Engineer: The target is the SMODS and SLOG-associating 2TM effector domain-containing protein from Streptomyces.

Target sequence: MGSILDVSGELATVGATAASALVVAMAGDGWRGFRGWLGSWFGRGGESAAARQLDRLDRDRAALVAVPEDERADRAGDLSAAWAVRLQDAADEDHEAAQELLDYVKQWRSDHPEAAPQVTVVRQRAEAKGKSHVTQVGRDQTVINPGRS

Starting minibinder: SEYMIQEFLKMAREALRNKGFSEETIKEILDRLYEILKGFDPDADEIKKFKKKDKETGNTVLVKVFSNYDDKPVVRLNRLN

Predicted complex (target, then binder):
């Protein structure tokens, strides 16, 4: 009863959940494992899609680690907000893939308990960067994505 | 692709009206958004973004454009006040 509703709610936000962890992983140990897993995950949509997303991941990581440390949290928030959309878009196209992403991120977070404070901060910054006052849908933040209308 | 840009502008116009922006400011935002969308590059290293303050209402919006999973543009509009 509660597990079905919990899974549906978690899948509706899996992109944001995964993006926070991803951006923290970009600057930490274990990045190559997360990157490799995502490469396989994106590969469900074809080798071209996987190559595109891996190239984007690598450029985003390089950009993140290149900024001064006092600017890194701001850049991480921007990257997390953008990757949340990309991951959610892909997850929305394939329910099984969405579940796999959620399971992987839960396992990753379980394996990296020391990362929890940074994941929380990145998630909060990504949400704040989308607004100055309110986080709820529609009023202060609008996302226009023709494939999602 | 020009059709898709006009669909983005239509949706952005309605969203900006709902956020309380004047028609003059909306036009300025849409003109700049049009140029960003026309030159859209899914491989760009940076999220394209700009702010615009509406002098009539005092409202400010942050506009961001980036690539989604399928290399199509996504537009995010955030009212900052």

Analyst: All the structures and binding outcomes here come from computation, and none from measurement.

Engineer: The first candidate changes E to K at position 56, in a binder loop with no lasting target contact. What happens?

Analyst: It is predicted to impair binding, and the complex cannot be modelled reliably. Contacts don't explain this, though the charge reversal may matter. The starting design stays.

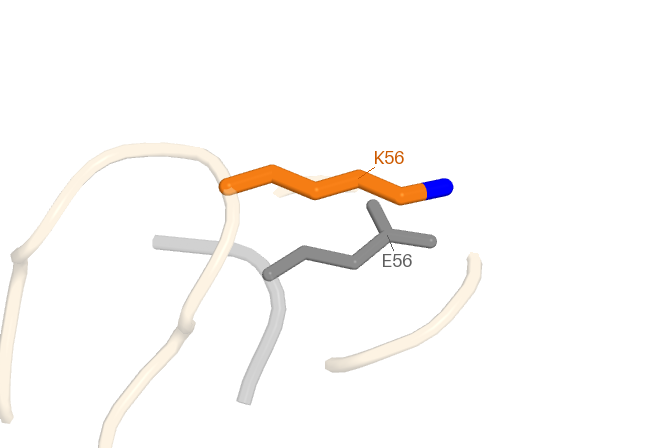
E to K at binder position 56, old side chain gray and new orange, with no target residues (blue in other close-ups) near enough to draw. These views use one predicted model apiece and draw its polar contacts as dashes; some don't hold up in repeat predictions, and the text doesn't count them.

Engineer: What about N to Q at position 78, in the binder's third strand? The asparagine packs against the target's Q141 and hydrogen-bonds to it.

Analyst: Predicted binding is stronger, making this the best design so far. Glutamine loses the hydrogen bond but packs against both Q141 and the target's A128. Its extra reach may help, although contacts shift elsewhere too.

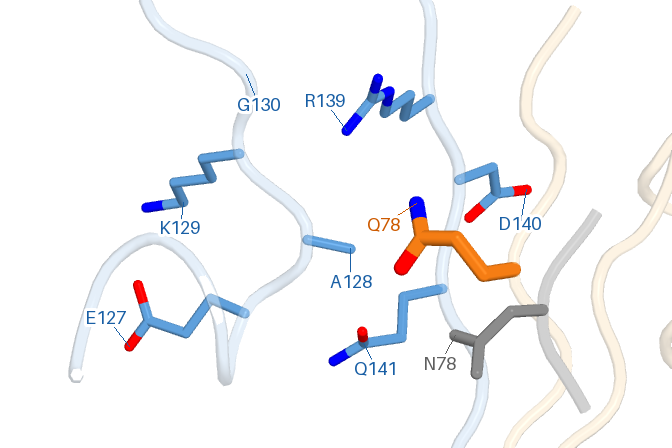
N to Q at position 78, with target residues including A128 and Q141.

Engineer: With Q78 in place, how does A to G at position 12 fare? This first-helix alanine only grazes the target's I144.

Analyst: It ranks lower and is dropped. Glycine grazes I144 too, so the cost may come from its flexibility destabilizing the helix.

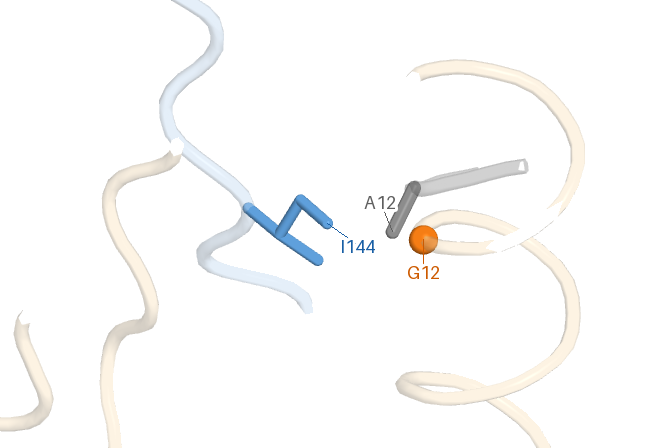
A to G at position 12, beside target I144.

Engineer: And F to Y at position 66, in the second strand? The ring rests on the target's helical A81 and A82.

Analyst: Predicted binding is much weaker, with no dependable bound arrangement. The added hydroxyl probably fits poorly against this small nonpolar patch. F66 stays.

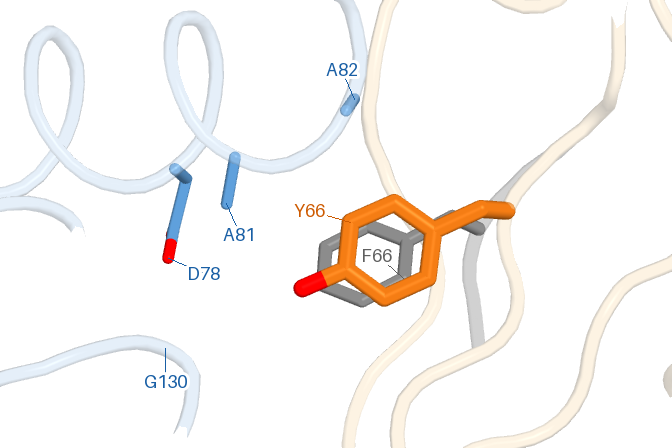
F to Y at position 66, with target D78, A81, A82 and G130.

Engineer: One candidate pairs P to L at position 73 with Q to T at position 78. The proline brushes the target's I144 and P146, while the glutamine lies against its A128 and Q141.

Analyst: The pair underperforms badly in silico, leaving the binder's placement uncertain, and is discarded. Losing proline's rigidity or glutamine's reach could be responsible, but the effects cannot be separated.

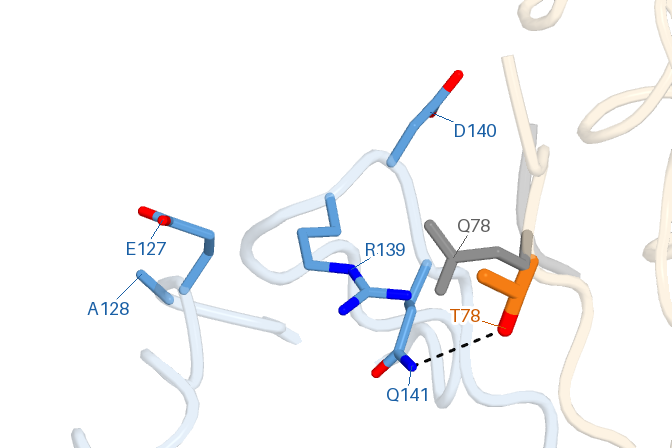
Q to T at position 78, with target residues including A128 and Q141.

Engineer: How about F to Y at position 8, where the binder's first helix packs against the target's I144 and P146?

Analyst: That is predicted to be strongly deleterious, and no convincing complex emerges. Burying a hydroxyl against these hydrophobic residues is plausibly costly, so F8 remains.

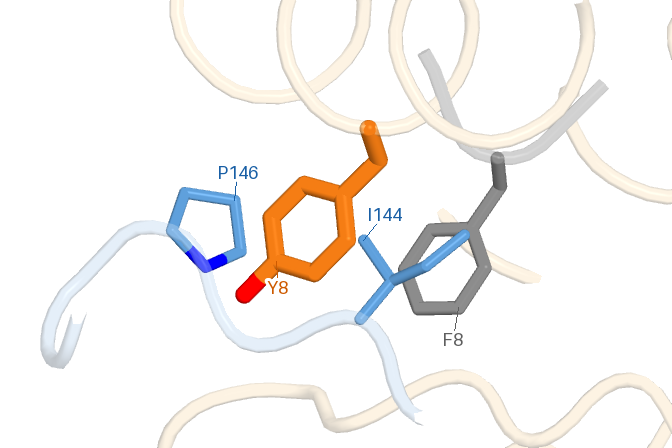
F to Y at position 8, beside target I144 and P146.

Engineer: What does L to R at position 80 do? This loop leucine makes only glancing contact with the target's V137.

Analyst: The candidate ranks far lower, without a reliable binding geometry, and is set aside. The target's nearby K129, K131 and R139 might repel arginine, or leucine itself may matter.

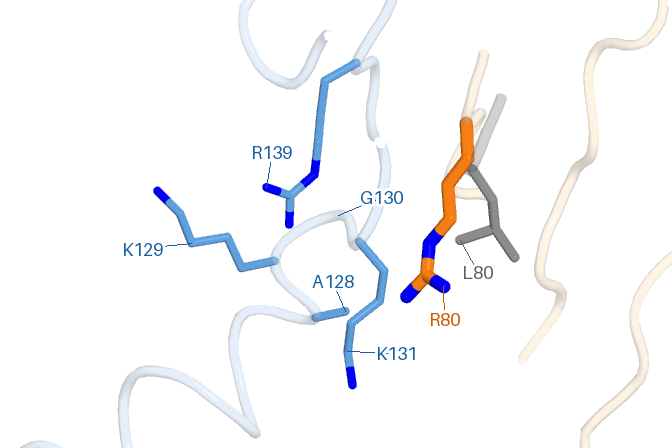
L to R at position 80, with target residues including K129, K131 and R139.

Engineer: Consider S to D at position 67, in the second strand. Serine hydrogen-bonds to the target's R86 through both backbone and side chain.

Analyst: Predicted binding is weaker, so serine stays. Aspartate keeps the backbone bond and forms salt bridges with the target's R56 and R86. However, bridges from binder K19 to target D140 and binder E46 to target R75 disappear, which may outweigh the local gain.

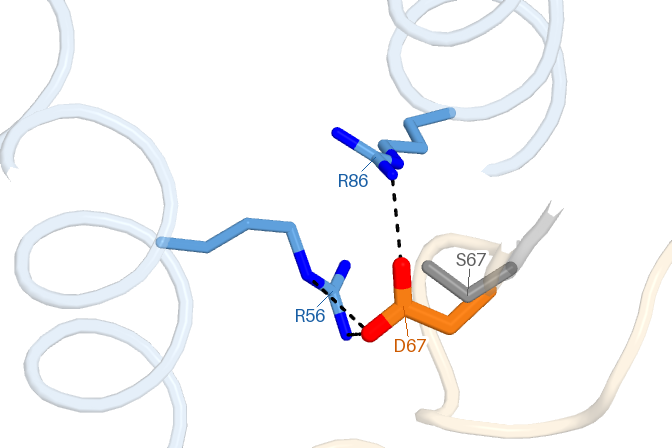
S to D at position 67, with target R56 and R86.

Engineer: What about L to E at position 80, replacing the leucine that brushes target V137?

Analyst: It is predicted to impair binding severely. Glutamate finds no stable partner, and binder K19 loses its contact with target D140. Since both charges fare poorly, repulsion alone is an unlikely explanation. Leucine, which stays, may support the binder's own packing.

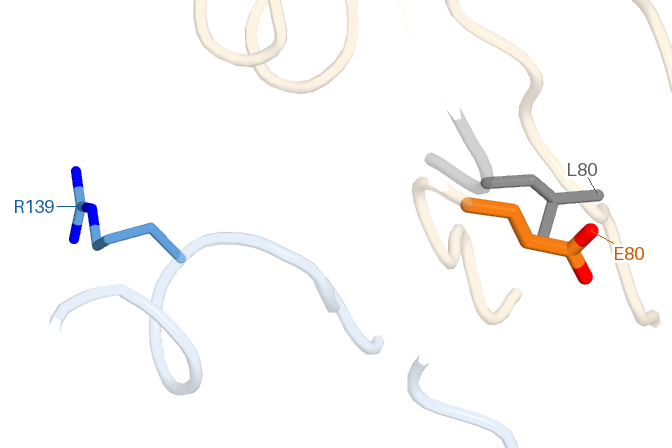
L to E at position 80, near target R139.

Engineer: And M to F at position 4, in the first helix? Methionine now makes only light contact with the target's P146.

Analyst: This ranks much lower and is not kept. Phenylalanine packs against P146, as does binder M11, so the contacts don't explain the drop. The rigid ring may disturb how the helix sits.

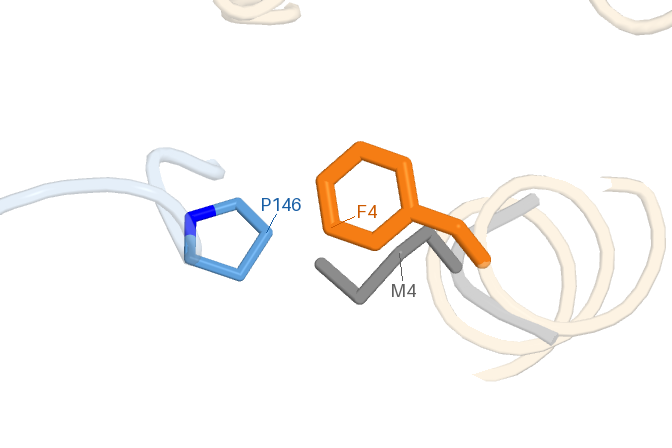
M to F at position 4, beside target P146.

Engineer: How does I to V at position 47 compare? This loop isoleucine leans on the target's D78.

Analyst: It underperforms in silico. The shorter valine scarcely reaches D78, suggesting that isoleucine's extra carbon fills useful space. I47 is retained.

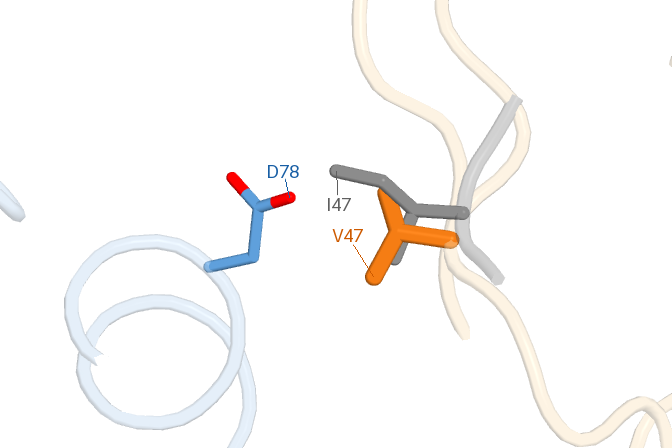
I to V at position 47, beside target D78.

Engineer: Take R to L at position 76, in the third strand. Arginine packs against the target's Q141 and V143, and hydrogen-bonds to Q141 and the backbone of target A126.

Analyst: Predicted binding is much stronger, and this becomes the best design so far. Leucine gives up those hydrogen bonds but keeps the packing. A compact hydrophobic side chain probably suits the surface by V143 better than a charge that must shed water. Binder F66 also gains contact with target V85.

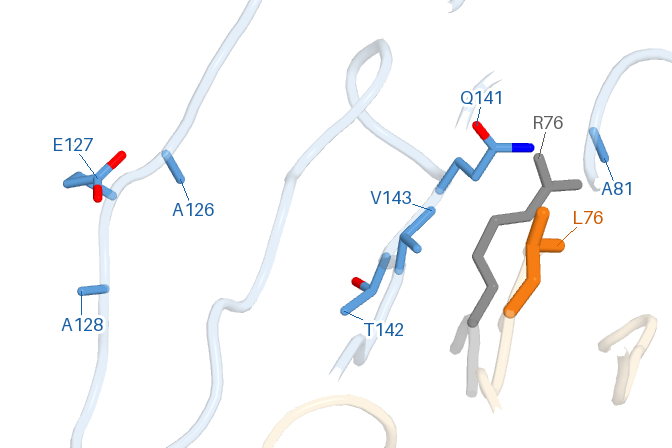
R to L at position 76, with target residues including A126, Q141 and V143.

Engineer: Building on L76, what about K to R at position 64? This second-strand lysine forms a salt bridge with the target's D78.

Analyst: The change is predicted to be neutral, so lysine stays. Arginine keeps the bridge and adds packing against target A81, while binder F66 loses contact with that alanine. Either positive side chain seems adequate.

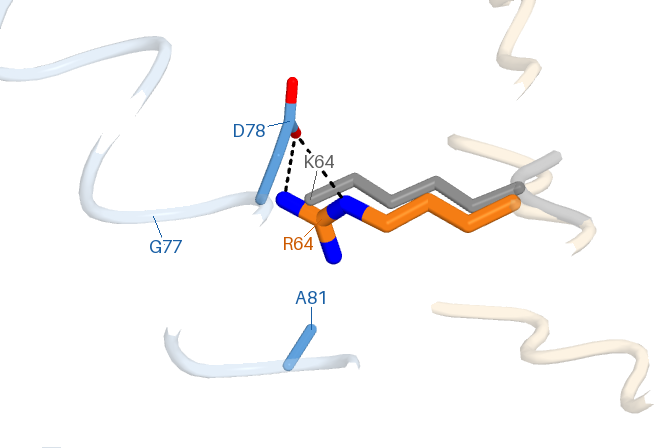
K to R at position 64, with target G77, D78 and A81.

Engineer: And M to A at position 4? At this point the methionine has no persistent target contact.

Analyst: The candidate ranks about level, and M4 is kept. Alanine makes no lasting contact either. The position appears to contribute little, tolerating a smaller side chain although the bulky ring fared poorly.

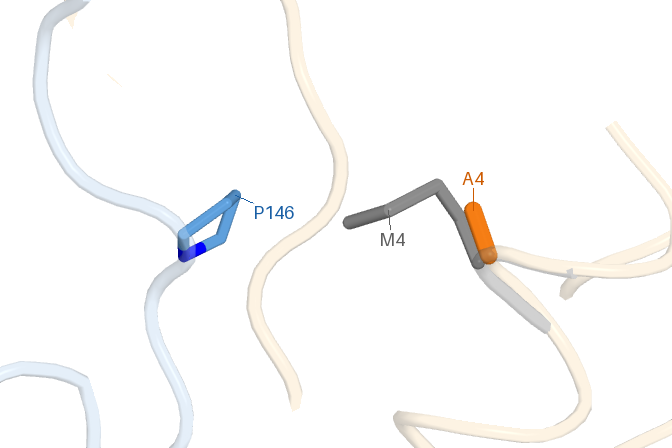
M to A at position 4, near target P146.

Engineer: Another candidate combines A to K at position 44 with D to G at position 71. The loop alanine has no regular target contact, while the aspartate forms salt bridges with the target's R52 and R56.

Analyst: Together they are predicted to improve binding, and both enter the best design so far. Neither new residue holds a target contact, but binder D45 gains a bridge to target R56, and binder I47 packs against target L79. Glycine may free R56 or relax the backbone, though neither change can be credited alone.

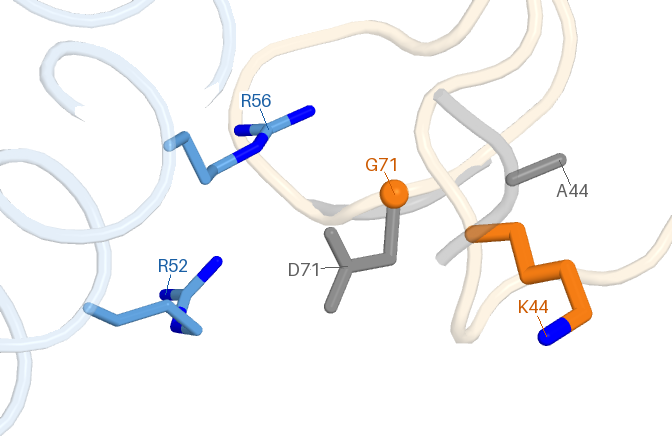
D to G at position 71 and A to K at position 44, with target R52 and R56.

Engineer: What about S to Q at position 67? Serine now bonds to target R86 only through its backbone.

Analyst: Predicted binding is essentially unchanged, and serine remains. Glutamine preserves the backbone bond. Alongside the aspartate result, this suggests that an uncharged polar residue is sufficient here.

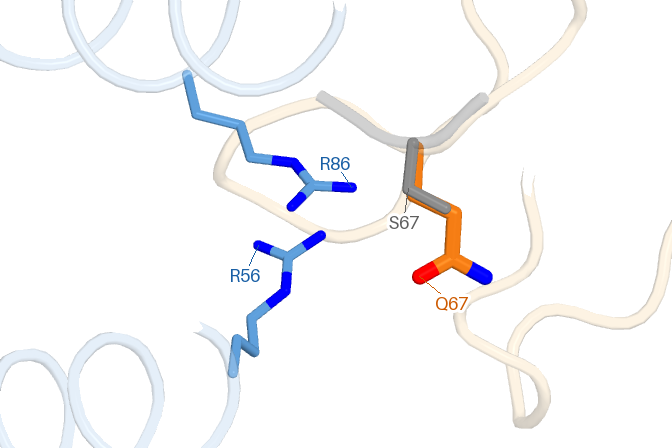
S to Q at position 67, with target R56 and R86.

Engineer: And K to M at position 49, in the first strand? Lysine forms salt bridges with the target's D74 and D78, and packs against D78.

Analyst: It is predicted to be neutral, so K49 stays. Methionine loses the bridges but preserves the packing, hinting that the side chain's length matters more than its charge.

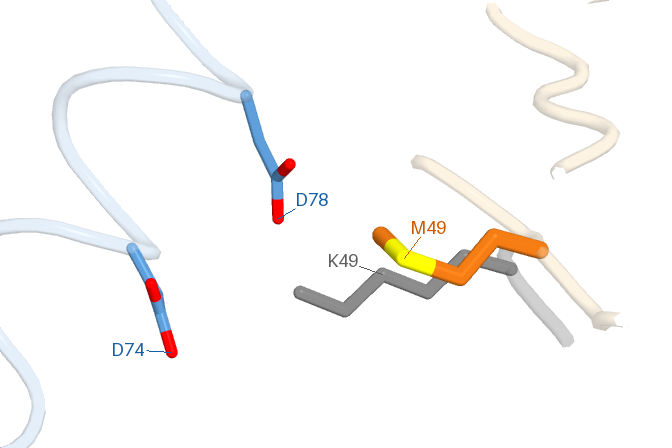
K to M at position 49, with target D74 and D78.

Engineer: Which design comes out best overall?

Analyst: The one carrying K44, G71, L76 and Q78. It ranks far higher than the start, and its predicted interface is confident.

Its sequence: SEYMIQEFLKMAREALRNKGFSEETIKEILDRLYEILKGFDPDKDEIKKFKKKDKETGNTVLVKVFSNYDGKPVVLLQRLN

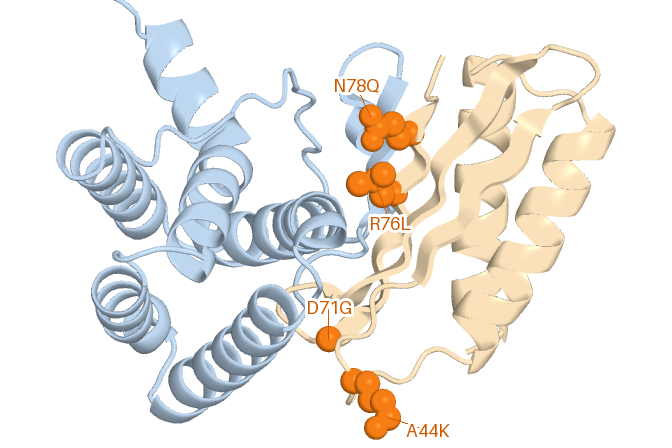
The final complex, target pale blue and binder pale orange, with side chains that differ from the start as orange spheres.

Engineer: What does this target want from a binder?

Analyst: The predictions favor strand pairing, with the backbones of binder V75, L77 and R79 bonding to target I144, T142 and D140. Hydrophobic side chains surround it: binder L76 against target V143, F8 and M11 against target I144, and V74 against target V85. Binder K19 adds hydrogen bonds to that strand. Glutamine is preferred to asparagine at binder position 78, though it has no steady contact in the final model.

On the target's helices, the models favor phenylalanine at binder position 66 over A81, A82 and V85, and isoleucine at 47 against D78 and L79. Binder Y69 makes broad contact around target F42, Q53 and R86, although no change tests it. Binder K64 and D45 supply complementary charges to target D78 and to target R56 and R59, respectively.

On the binder, the predictions disfavor tyrosine at 8 or 66, a charge at 80, phenylalanine at 4, glycine at 12, valine at 47, lysine at 56 and aspartate at 67. Overall, they favor well-fitted nonpolar packing around the paired strand over extra salt bridges.